User: What is the target, and where does the binder sit on it?

Reply: It is a DUF4939 domain-containing protein, or possibly one domain of it, from the rust fungus Austropuccinia psidii MF-1. The site combines an N-terminal loop with a helical face and neighbouring loops, offering aromatic, aliphatic and charged side chains.

User: The target sequence is MKAPEFFDGTQPFKVRSFIQSCQLIFHNDTVNFSQDRKKVLYATSFLIGRAEKWMEPYLFNLTNQDPRYLLNYWTLFESQLFTLFGDPNEVR

The starting binder, a nanobody, is QVQLVESGGGLVQPGGSLRLSCVASGFTFSSPVMNWFRQAPGKEREFVAGVVSNGDRTYYADSVKGRFTVSRDDAKNTVYLQMNSLKPEDTGVYYCKRLSLRLAALLWGQGTQVTVSS

Modelled complex:
């Protein structure tokens, strides 16, 4: 299974393909990706540049259990990635 | 006890070469990606190079393409960065980063200083 391309947040048209590549990995390894936290951390390991800098503050509080805390929920991570780095003209 | 330890940094003249190593100890699990970052004094940490599992794909910042080579040896739990044609702007502390799915954590090393100066 092909790993995602590195994502730097400078090419909005690549957000969808990055997310889809991650999701393909998750679907083919449900044991390792039974928790959203592991999904978010996996995707984070491919972030560079602006995208990596955006995630950095969340990585300093790995124990935060807030239901709105991005690191704990794939859907929040995905939504924020589209919001911050995606194409504003693209329907999600 | 889980640690990432970088080594191989030093002082070198422009045009010189260095080879960095990052060894993981205290665990035996695969990492899907191993990355090198660097940070110059007063600047933000920036991506340098990354290698995915089995070494099939590598990625480089534009500023280092053609000069740096990243590789991994999973049997030795080590990632390498071969740095050629070094320039003063390559000066900084170089860190390795690895994901541990078992620990649900991103792990960073302590860093190794690289100084390129005449």
């Amino acid at each position: 299974m092909k790993a995602p391309e590195f994502f730097d947040g400078t090419q909005p048209f690549k957000v969808r393909s990055f997310i889809q590549s991650c999701q393909l990995i998750f679907h083919n390894d449900t044991v390792n990706f039974s928790q959203d936290r592991k999904k978010v951390l996996y995707a984070t390991s491919f972030l560079i540049g602006r995208a990596e800098k955006w995630m950095e503050p969340y990585l300093f509080n790995l124990t935060n259990q807030d239901p709105r805390y991005l690191l704990n929920y794939w859907t929040l991570f995905e939504s924020q990635l589209f919001t911050l780095f995606g194409d504003p003209n693209e329907v999600r | 006890q889980v640690q990432l330890v970088e080594s191989g940094g030093g002082l070198v003249q422009p045009g010189g070469s260095l080879r960095l190593s990052c060894v993981a100890s205290g665990f035996t699990f695969s990492s899907p990606v191993m990355n090198w970052f660097r940070q110059a004094p007063g600047k933000e940490r920036e991506f340098v190079a990354g290698v995915v599992s089995n070494g099939d794909r590598t990625y480089y910042a534009d500023s280092v393409k053609g000069r740096f080579t990243v590789s991994r040896d999973d049997a030795k739990n080590t990632v390498y960065l071969q740095m050629n044609s070094l320039k003063p702007e390559d000066t900084g502390v170089y860190y390795c980063k690895r994901l541990s799915l078992r620990l649900a954590a991103l792990l960073w090393g302590q860093g190794t200083q690289v100084t390129v100066s005449s």

Reply: Nothing here has been made or tested; structures and binding effects alike are predictions. Numbering is sequential along each chain, with no antibody scheme. Every mutation is in the binder, and each mutant is compared with the reference, the best design so far.

User: Binder G55, in CDR2, has no lasting target contact. Is binding impaired by G to P at position 55?

Reply: No, it's predicted to be preserved. Proline reaches target K2, but that contact brings no evident gain, and the reference stays.

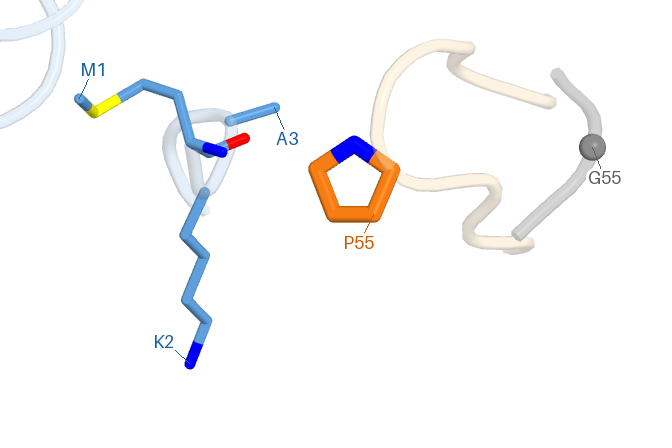
G to P at position 55 near target M1, K2 and A3, with the old binder overlaid on the new pose; close-ups show old side chains gray, new ones orange and target residues blue. Each close-up shows one of several predicted models, with close polar atoms joined by dashes; some don't hold up in repeat predictions, and the text doesn't count them.

User: Y59, in CDR2, rests against target E5 and F6. Where does Y to F at position 59 stand relative to the reference?

Reply: Level with it in predicted binding, so tyrosine stays. Phenylalanine keeps both contacts, though binder L99 loses target S45. The hydroxyl appears dispensable.

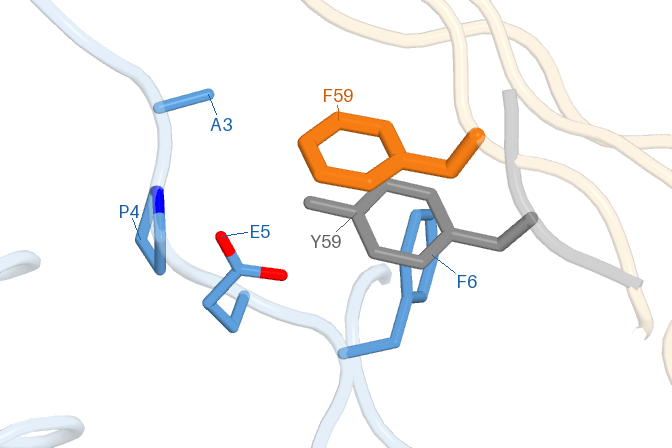
Y to F at position 59, with target A3, P4, E5 and F6.

User: Next come G to P at position 55, S to D at position 100 and A to G at position 104. G55 and CDR3's S100 lack steady contacts, while A104 grazes target R37, K38 and L41. How would you characterise the impact on the bound state?

Reply: It is essentially unaltered in the prediction, and none is kept. P55 brushes target M1 and K2, D100 finds no steady partner, and G104 skims target R37 and L41. All three seem peripheral in this mutant.

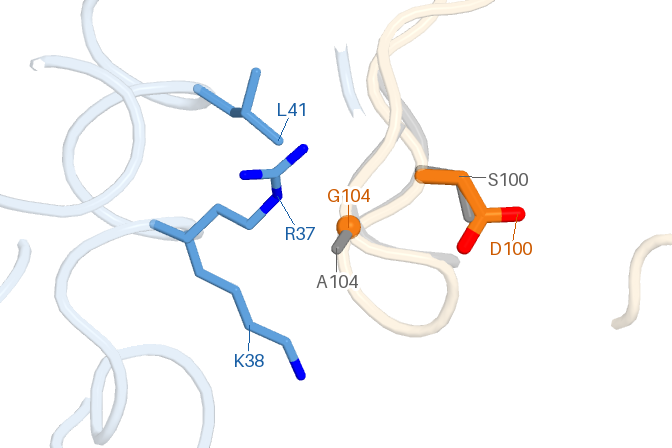
A to G at position 104 and S to D at position 100, with target R37, K38 and L41.

User: G50, in CDR2, only brushes target F6. Is binding impaired by G to V at position 50?

Reply: Not at all; it's predicted to be enhanced, and this becomes the reference. Valine sits against target F6, probably filling space that glycine leaves beside the ring. Binder A104 gains a backbone hydrogen bond to target R37, while binder F47 and L99 lose target I48 and S45, respectively.

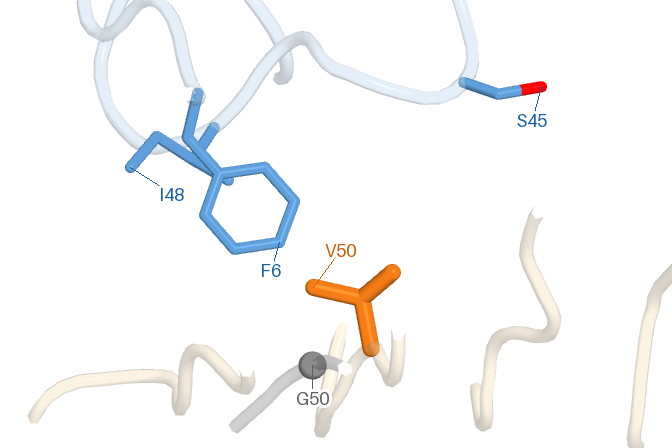
G to V at position 50, with target F6, S45 and I48.

User: Take V to H at position 33, Y to T at position 59 and A to I at position 105. CDR1's V33 meets target S45 and F46, Y59 now meets target F6 and I48, and CDR3's A105 grazes target L41. Where does this mutant stand?

Reply: Far behind the reference in predicted binding, with no reliable placement on the target. Making two hydrophobic contact residues more polar may be costly, but no single mutation can be blamed.

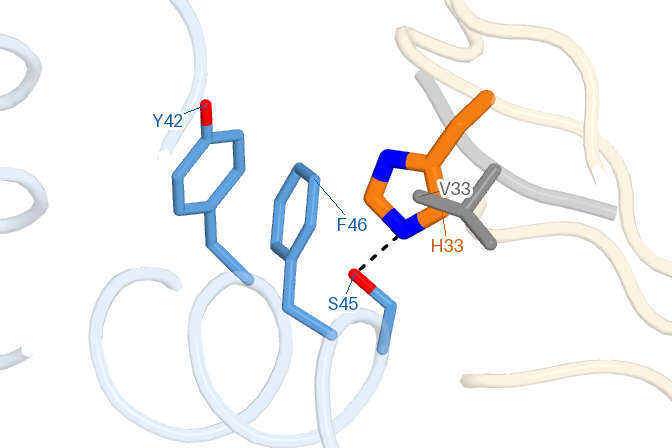
V to H at position 33, with target Y42, S45 and F46.

User: V52, in CDR2, lies against target F6. What does V to S at position 52 do to the bound state?

Reply: It is predicted to be destabilised, so valine stays. Serine only skims target F6 and F46. Binder V33 picks up target F6, but binder R57 comes near the like-charged target K2. Reduced hydrophobic cover may explain the loss in this setting.

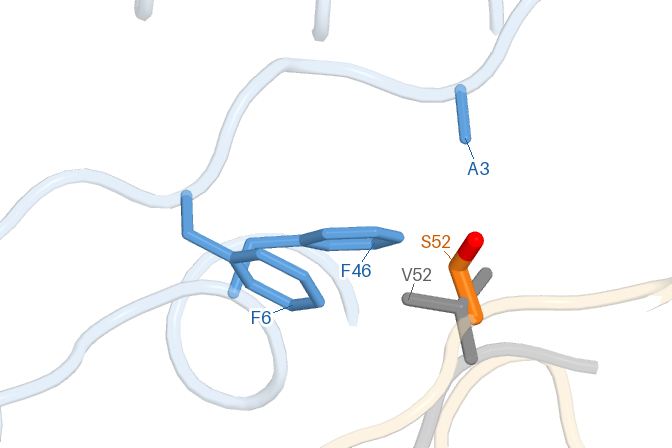
V to S at position 52, with target A3, F6 and F46.

User: In CDR3, L99 touches target L41 and Y42, while L101 touches target N32, F33 and K38, with a backbone hydrogen bond to K38. V33 meets target S45 and F46. Is binding impaired by V to Q at position 33, L to F at position 99 and L to F at position 101?

Reply: Yes, severely in the prediction, which yields no trustworthy complex. The rings may crowd the helical face, or glutamine may suit target F46 poorly; the effects can't be separated.

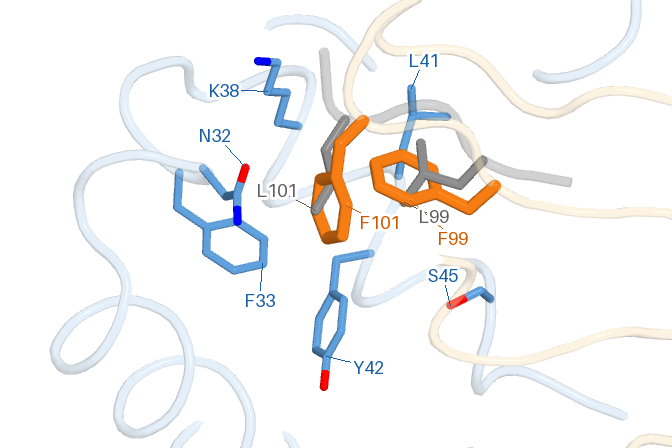
L to F at positions 101 and 99, with target N32, F33, K38, L41, Y42 and S45.

User: Where do Y to V at position 59, K to L at position 97 and L to I at position 99 leave the binder? Y59 contacts target F6 and I48, CDR3's K97 grazes target L59, and L99 contacts target L41 and Y42.

Reply: Far behind the reference, with no dependable binding mode predicted. All three replacements are hydrophobic, which suggests that greasiness cannot substitute for shape, though the culprit is unclear.

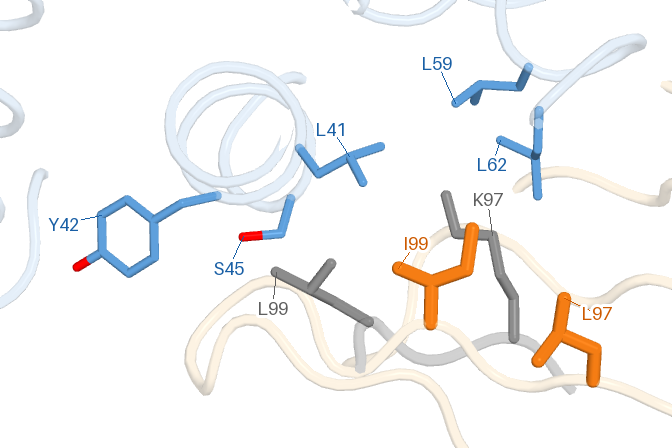
L to I at position 99 and K to L at position 97, with target L41, Y42, S45, L59 and L62.

User: L106, in CDR3, rests on target L41 and L59. How does L to F at position 106 affect the bound state?

Reply: It is predicted to be stabilised, making this the new reference. Phenylalanine keeps both leucines and adds target T44. Its broader face probably covers this largely nonpolar helical patch more fully.

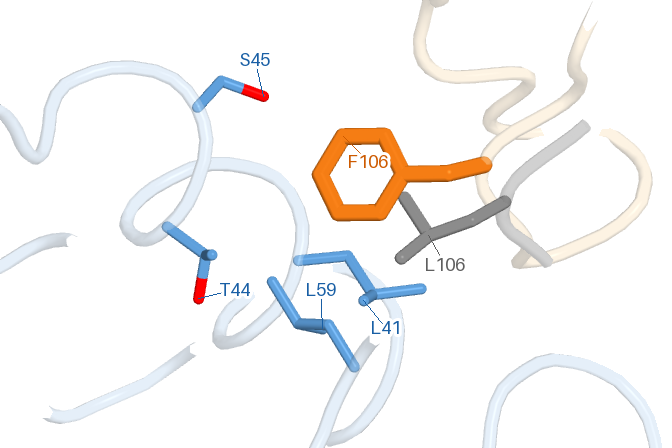
L to F at position 106, with target L41, T44, S45 and L59.

User: L101 touches target N32 and F33, and its backbone hydrogen-bonds to target K38. Is binding impaired by L to P at position 101?

Reply: Yes, predicted binding is heavily impaired, and no convincing pose emerges. Proline shortens the side chain, removes the backbone NH and constrains the loop, any of which could upset the fit.

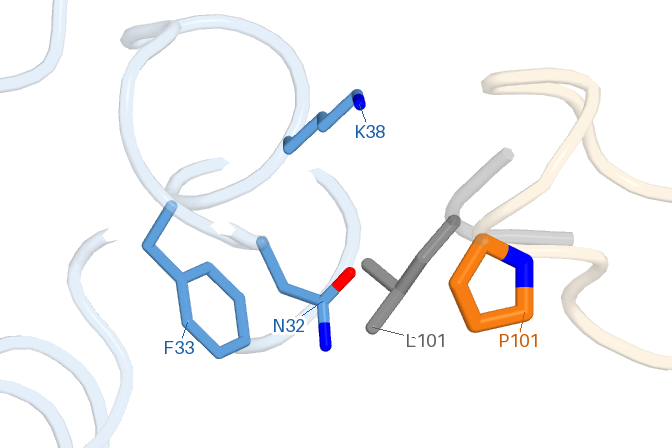
L to P at position 101, overlaid on the earlier design's pose, with target N32, F33 and K38.

User: L99 sits against target L41 and Y42. Where does L to I at position 99 stand on its own?

Reply: Behind the reference in predicted binding. Isoleucine keeps target L41 but loses Y42. Target K38 loses its hydrogen bond to binder L101 and its contact with binder A104, and binder R57 nears the like-charged target K2. Branching closer to the backbone may shift CDR3.

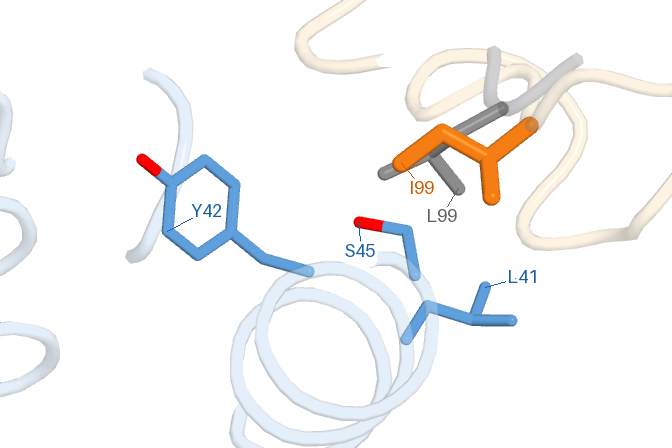
L to I at position 99, with target L41, Y42 and S45.

User: From that same leucine, what does L to A at position 99 do to the bound state?

Reply: It is greatly destabilised in the prediction. Alanine makes only glancing contact with target L41 and S45, and binder F106 trades target T44 for L62. A methyl group seems too short to fill leucine's space.

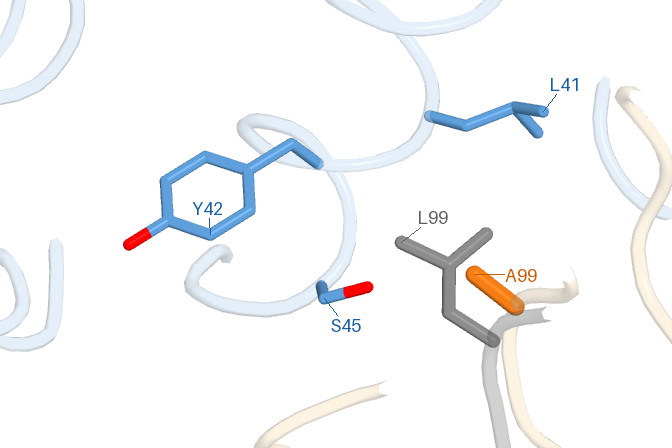
L to A at position 99, with target L41, Y42 and S45.

User: Is binding impaired by L to S at position 99, again replacing the side chain against target L41 and Y42?

Reply: Yes, sharply by prediction, with no credible docking arrangement. Small, polar serine presumably offers these hydrophobic neighbours too little.

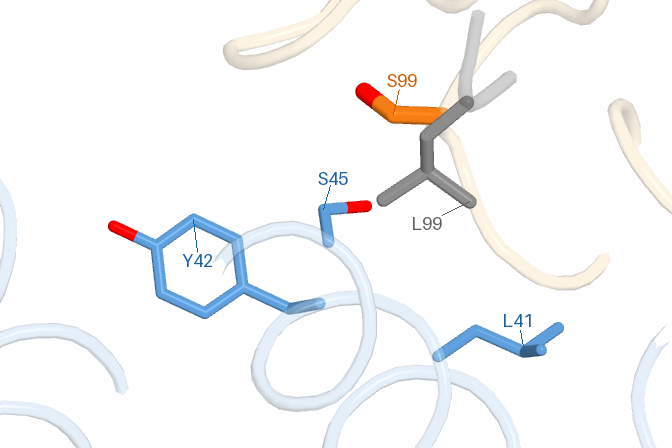
L to S at position 99, with target L41, Y42 and S45.

User: And where does L to N at position 99 stand, at that same spot?

Reply: Far behind the reference in predicted binding, and its placement is uncertain. Asparagine roughly mimics leucine's outline, but burying an amide is costly. The site appears to need both leucine's shape and its nonpolar character.

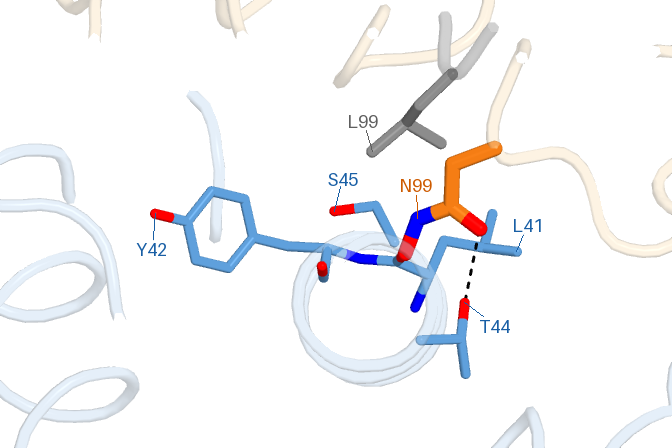
L to N at position 99, with target L41, Y42, T44 and S45.

User: Consider V to S at position 52, Y to I at position 59 and L to H at position 99. V52 touches target F6, Y59 target F6 and I48, and L99 target L41 and Y42. What happens to the bound state?

Reply: It is predicted to be strongly destabilised, with no reliable geometry. That fits the sensitivity of position 99, but S52 is also unfavourable alone and the ring at 59 is gone, so the cause may be shared.

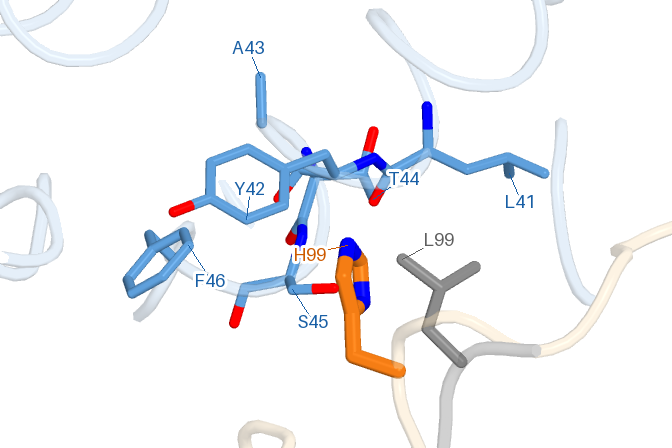
L to H at position 99, overlaid on the earlier design's pose, with target L41, Y42, A43, T44, S45 and F46.

User: A104 contacts target R37 and K38, with a backbone hydrogen bond to R37. Is binding impaired by A to Y at position 104?

Reply: Yes, it's predicted to be impaired. Tyrosine touches target Q35, R37 and K38 and hydrogen-bonds to Q35, while binder F106 gains target S45. However, the backbone bonds from binder 104 to target R37 and binder L101 to target K38 disappear. The rigid ring may displace the loop, outweighing its added contacts.

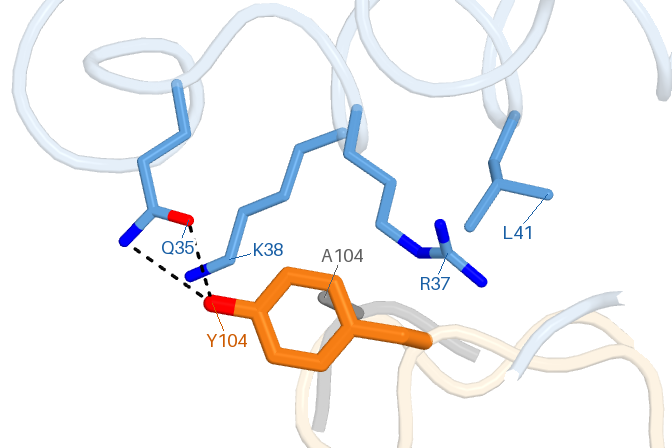
A to Y at position 104, with target Q35, R37, K38 and L41.

User: Now R to D at position 102, A to D at position 104 and F to L at position 106, all in CDR3. R102 brushes target K38, A104 meets target R37 and K38, and F106 covers target L41, T44 and L59. Where does this mutant stand?

Reply: Far behind the reference, with no well-defined complex predicted. Acids might seem suited to target R37 and K38, but nearby opposite charges guarantee nothing. The favourable F106 is also lost, so the aspartates can't be judged separately.

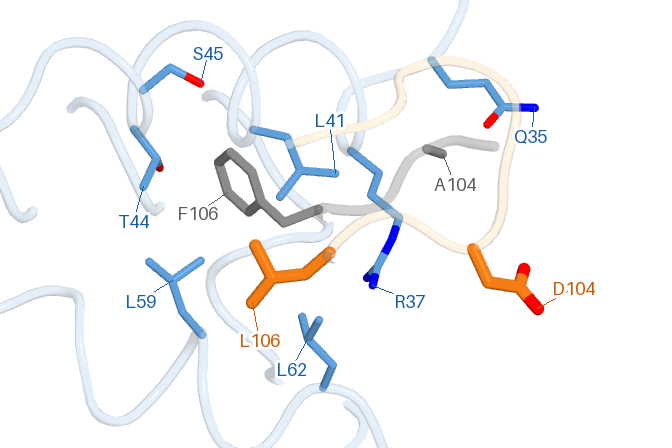
F to L at position 106 and A to D at position 104, with target Q35, R37, L41, T44, S45, L59 and L62.

User: CDR2's R57 hydrogen-bonds to the backbone of target A3 and P4, touches target E5 and F6, and forms a salt bridge with E5. Y59 meets target F6 and I48, and F106 target L41, T44 and L59. How do R to L at position 57, Y to G at position 59 and F to Y at position 106 affect the bound state?

Reply: It is severely destabilised in the prediction, and the binder has no dependable position. Losing arginine's polar bonds and the ring at 59 plausibly loosens the hold on the target's N-terminal loop. The hydroxyl's effect at 106 is unresolved.

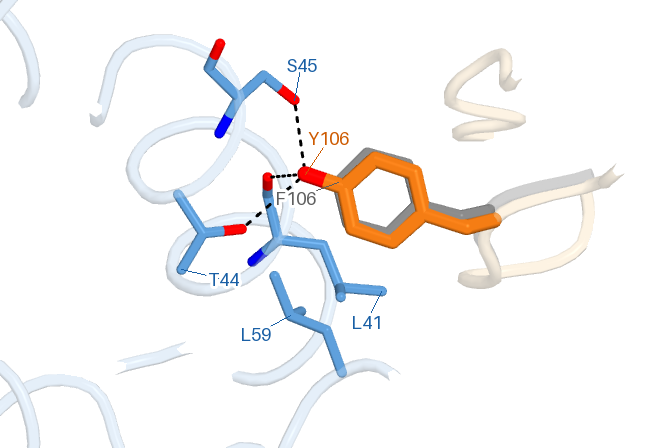
F to Y at position 106, with target L41, T44, S45 and L59.

User: V52 touches target F6, G55 has no steady partner, and A104 contacts target R37 and K38, bonding to R37 through its backbone. Is binding impaired by V to S at position 52, G to P at position 55 and A to Q at position 104?

Reply: Not at all; it's predicted to be enhanced, and all three are kept. S52 stays against target F6, and P55 meets target K2. Q104 hydrogen-bonds to target Q35 and R37 and lies against R37 and K38. In CDR1, F29 gains target N32, and S31 gains target Y42 and a hydrogen bond to target S45. Binder P32 and L99 lose target Y42, and binder R57 loses its salt bridge.

Flexible glutamine may suit this polar edge better than tyrosine, but it is never tried alone. Since S52 alone is unfavourable and P55 alone neutral in earlier references, the credit belongs to the combination.

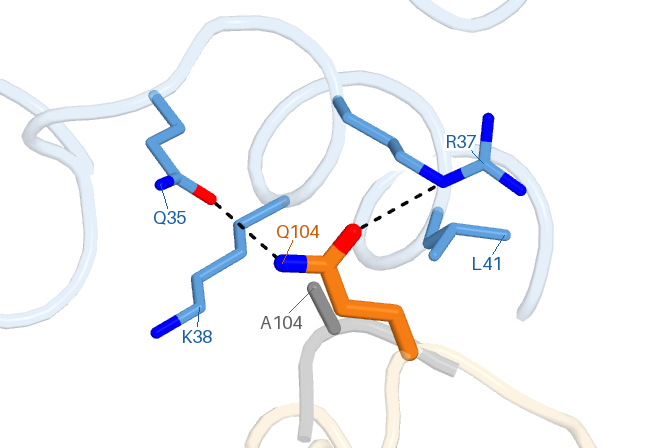
A to Q at position 104, with target Q35, R37, K38 and L41.

User: Which design is best overall?

Reply: That last mutant, carrying V50, S52, P55, Q104 and F106. Its predicted binding is far better than the starting design's, and its interface is modelled with confidence. Its sequence is QVQLVESGGGLVQPGGSLRLSCVASGFTFSSPVMNWFRQAPGKEREFVAVVSSNPDRTYYADSVKGRFTVSRDDAKNTVYLQMNSLKPEDTGVYYCKRLSLRLQAFLWGQGTQVTVSS

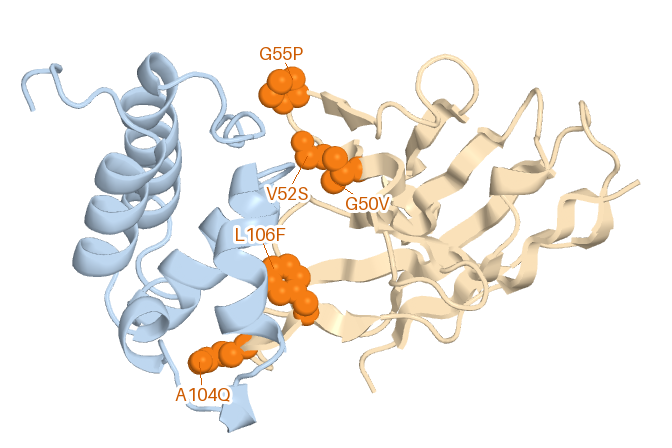
The final complex, with the target pale blue, the binder pale orange and side chains that differ from the start as orange spheres.

User: What does this target want from a binder?

Reply: The predictions favor nonpolar cover in two places. Around target F6, they favor valine at binder position 50, alongside V33 and an aromatic ring at 59. On the helical face, they favor leucine at 99 against target L41, leucine at 101 near target F33 and K38, and phenylalanine at 106 over target T44 and L59.

Polar contacts border these patches. Binder N54 and R57 hydrogen-bond to the target's N-terminal backbone, and binder S31 to target S45. Binder Q104 engages target Q35 and R37, and is favored in company with S52 and P55.

The predictions argue against shrinking binder L99, making it polar or moving its branch point, and against proline at 101, tyrosine at 104 or serine at 52 alone. Changing several contact residues at once usually fares badly, and extra contacts are no assurance of better predicted binding.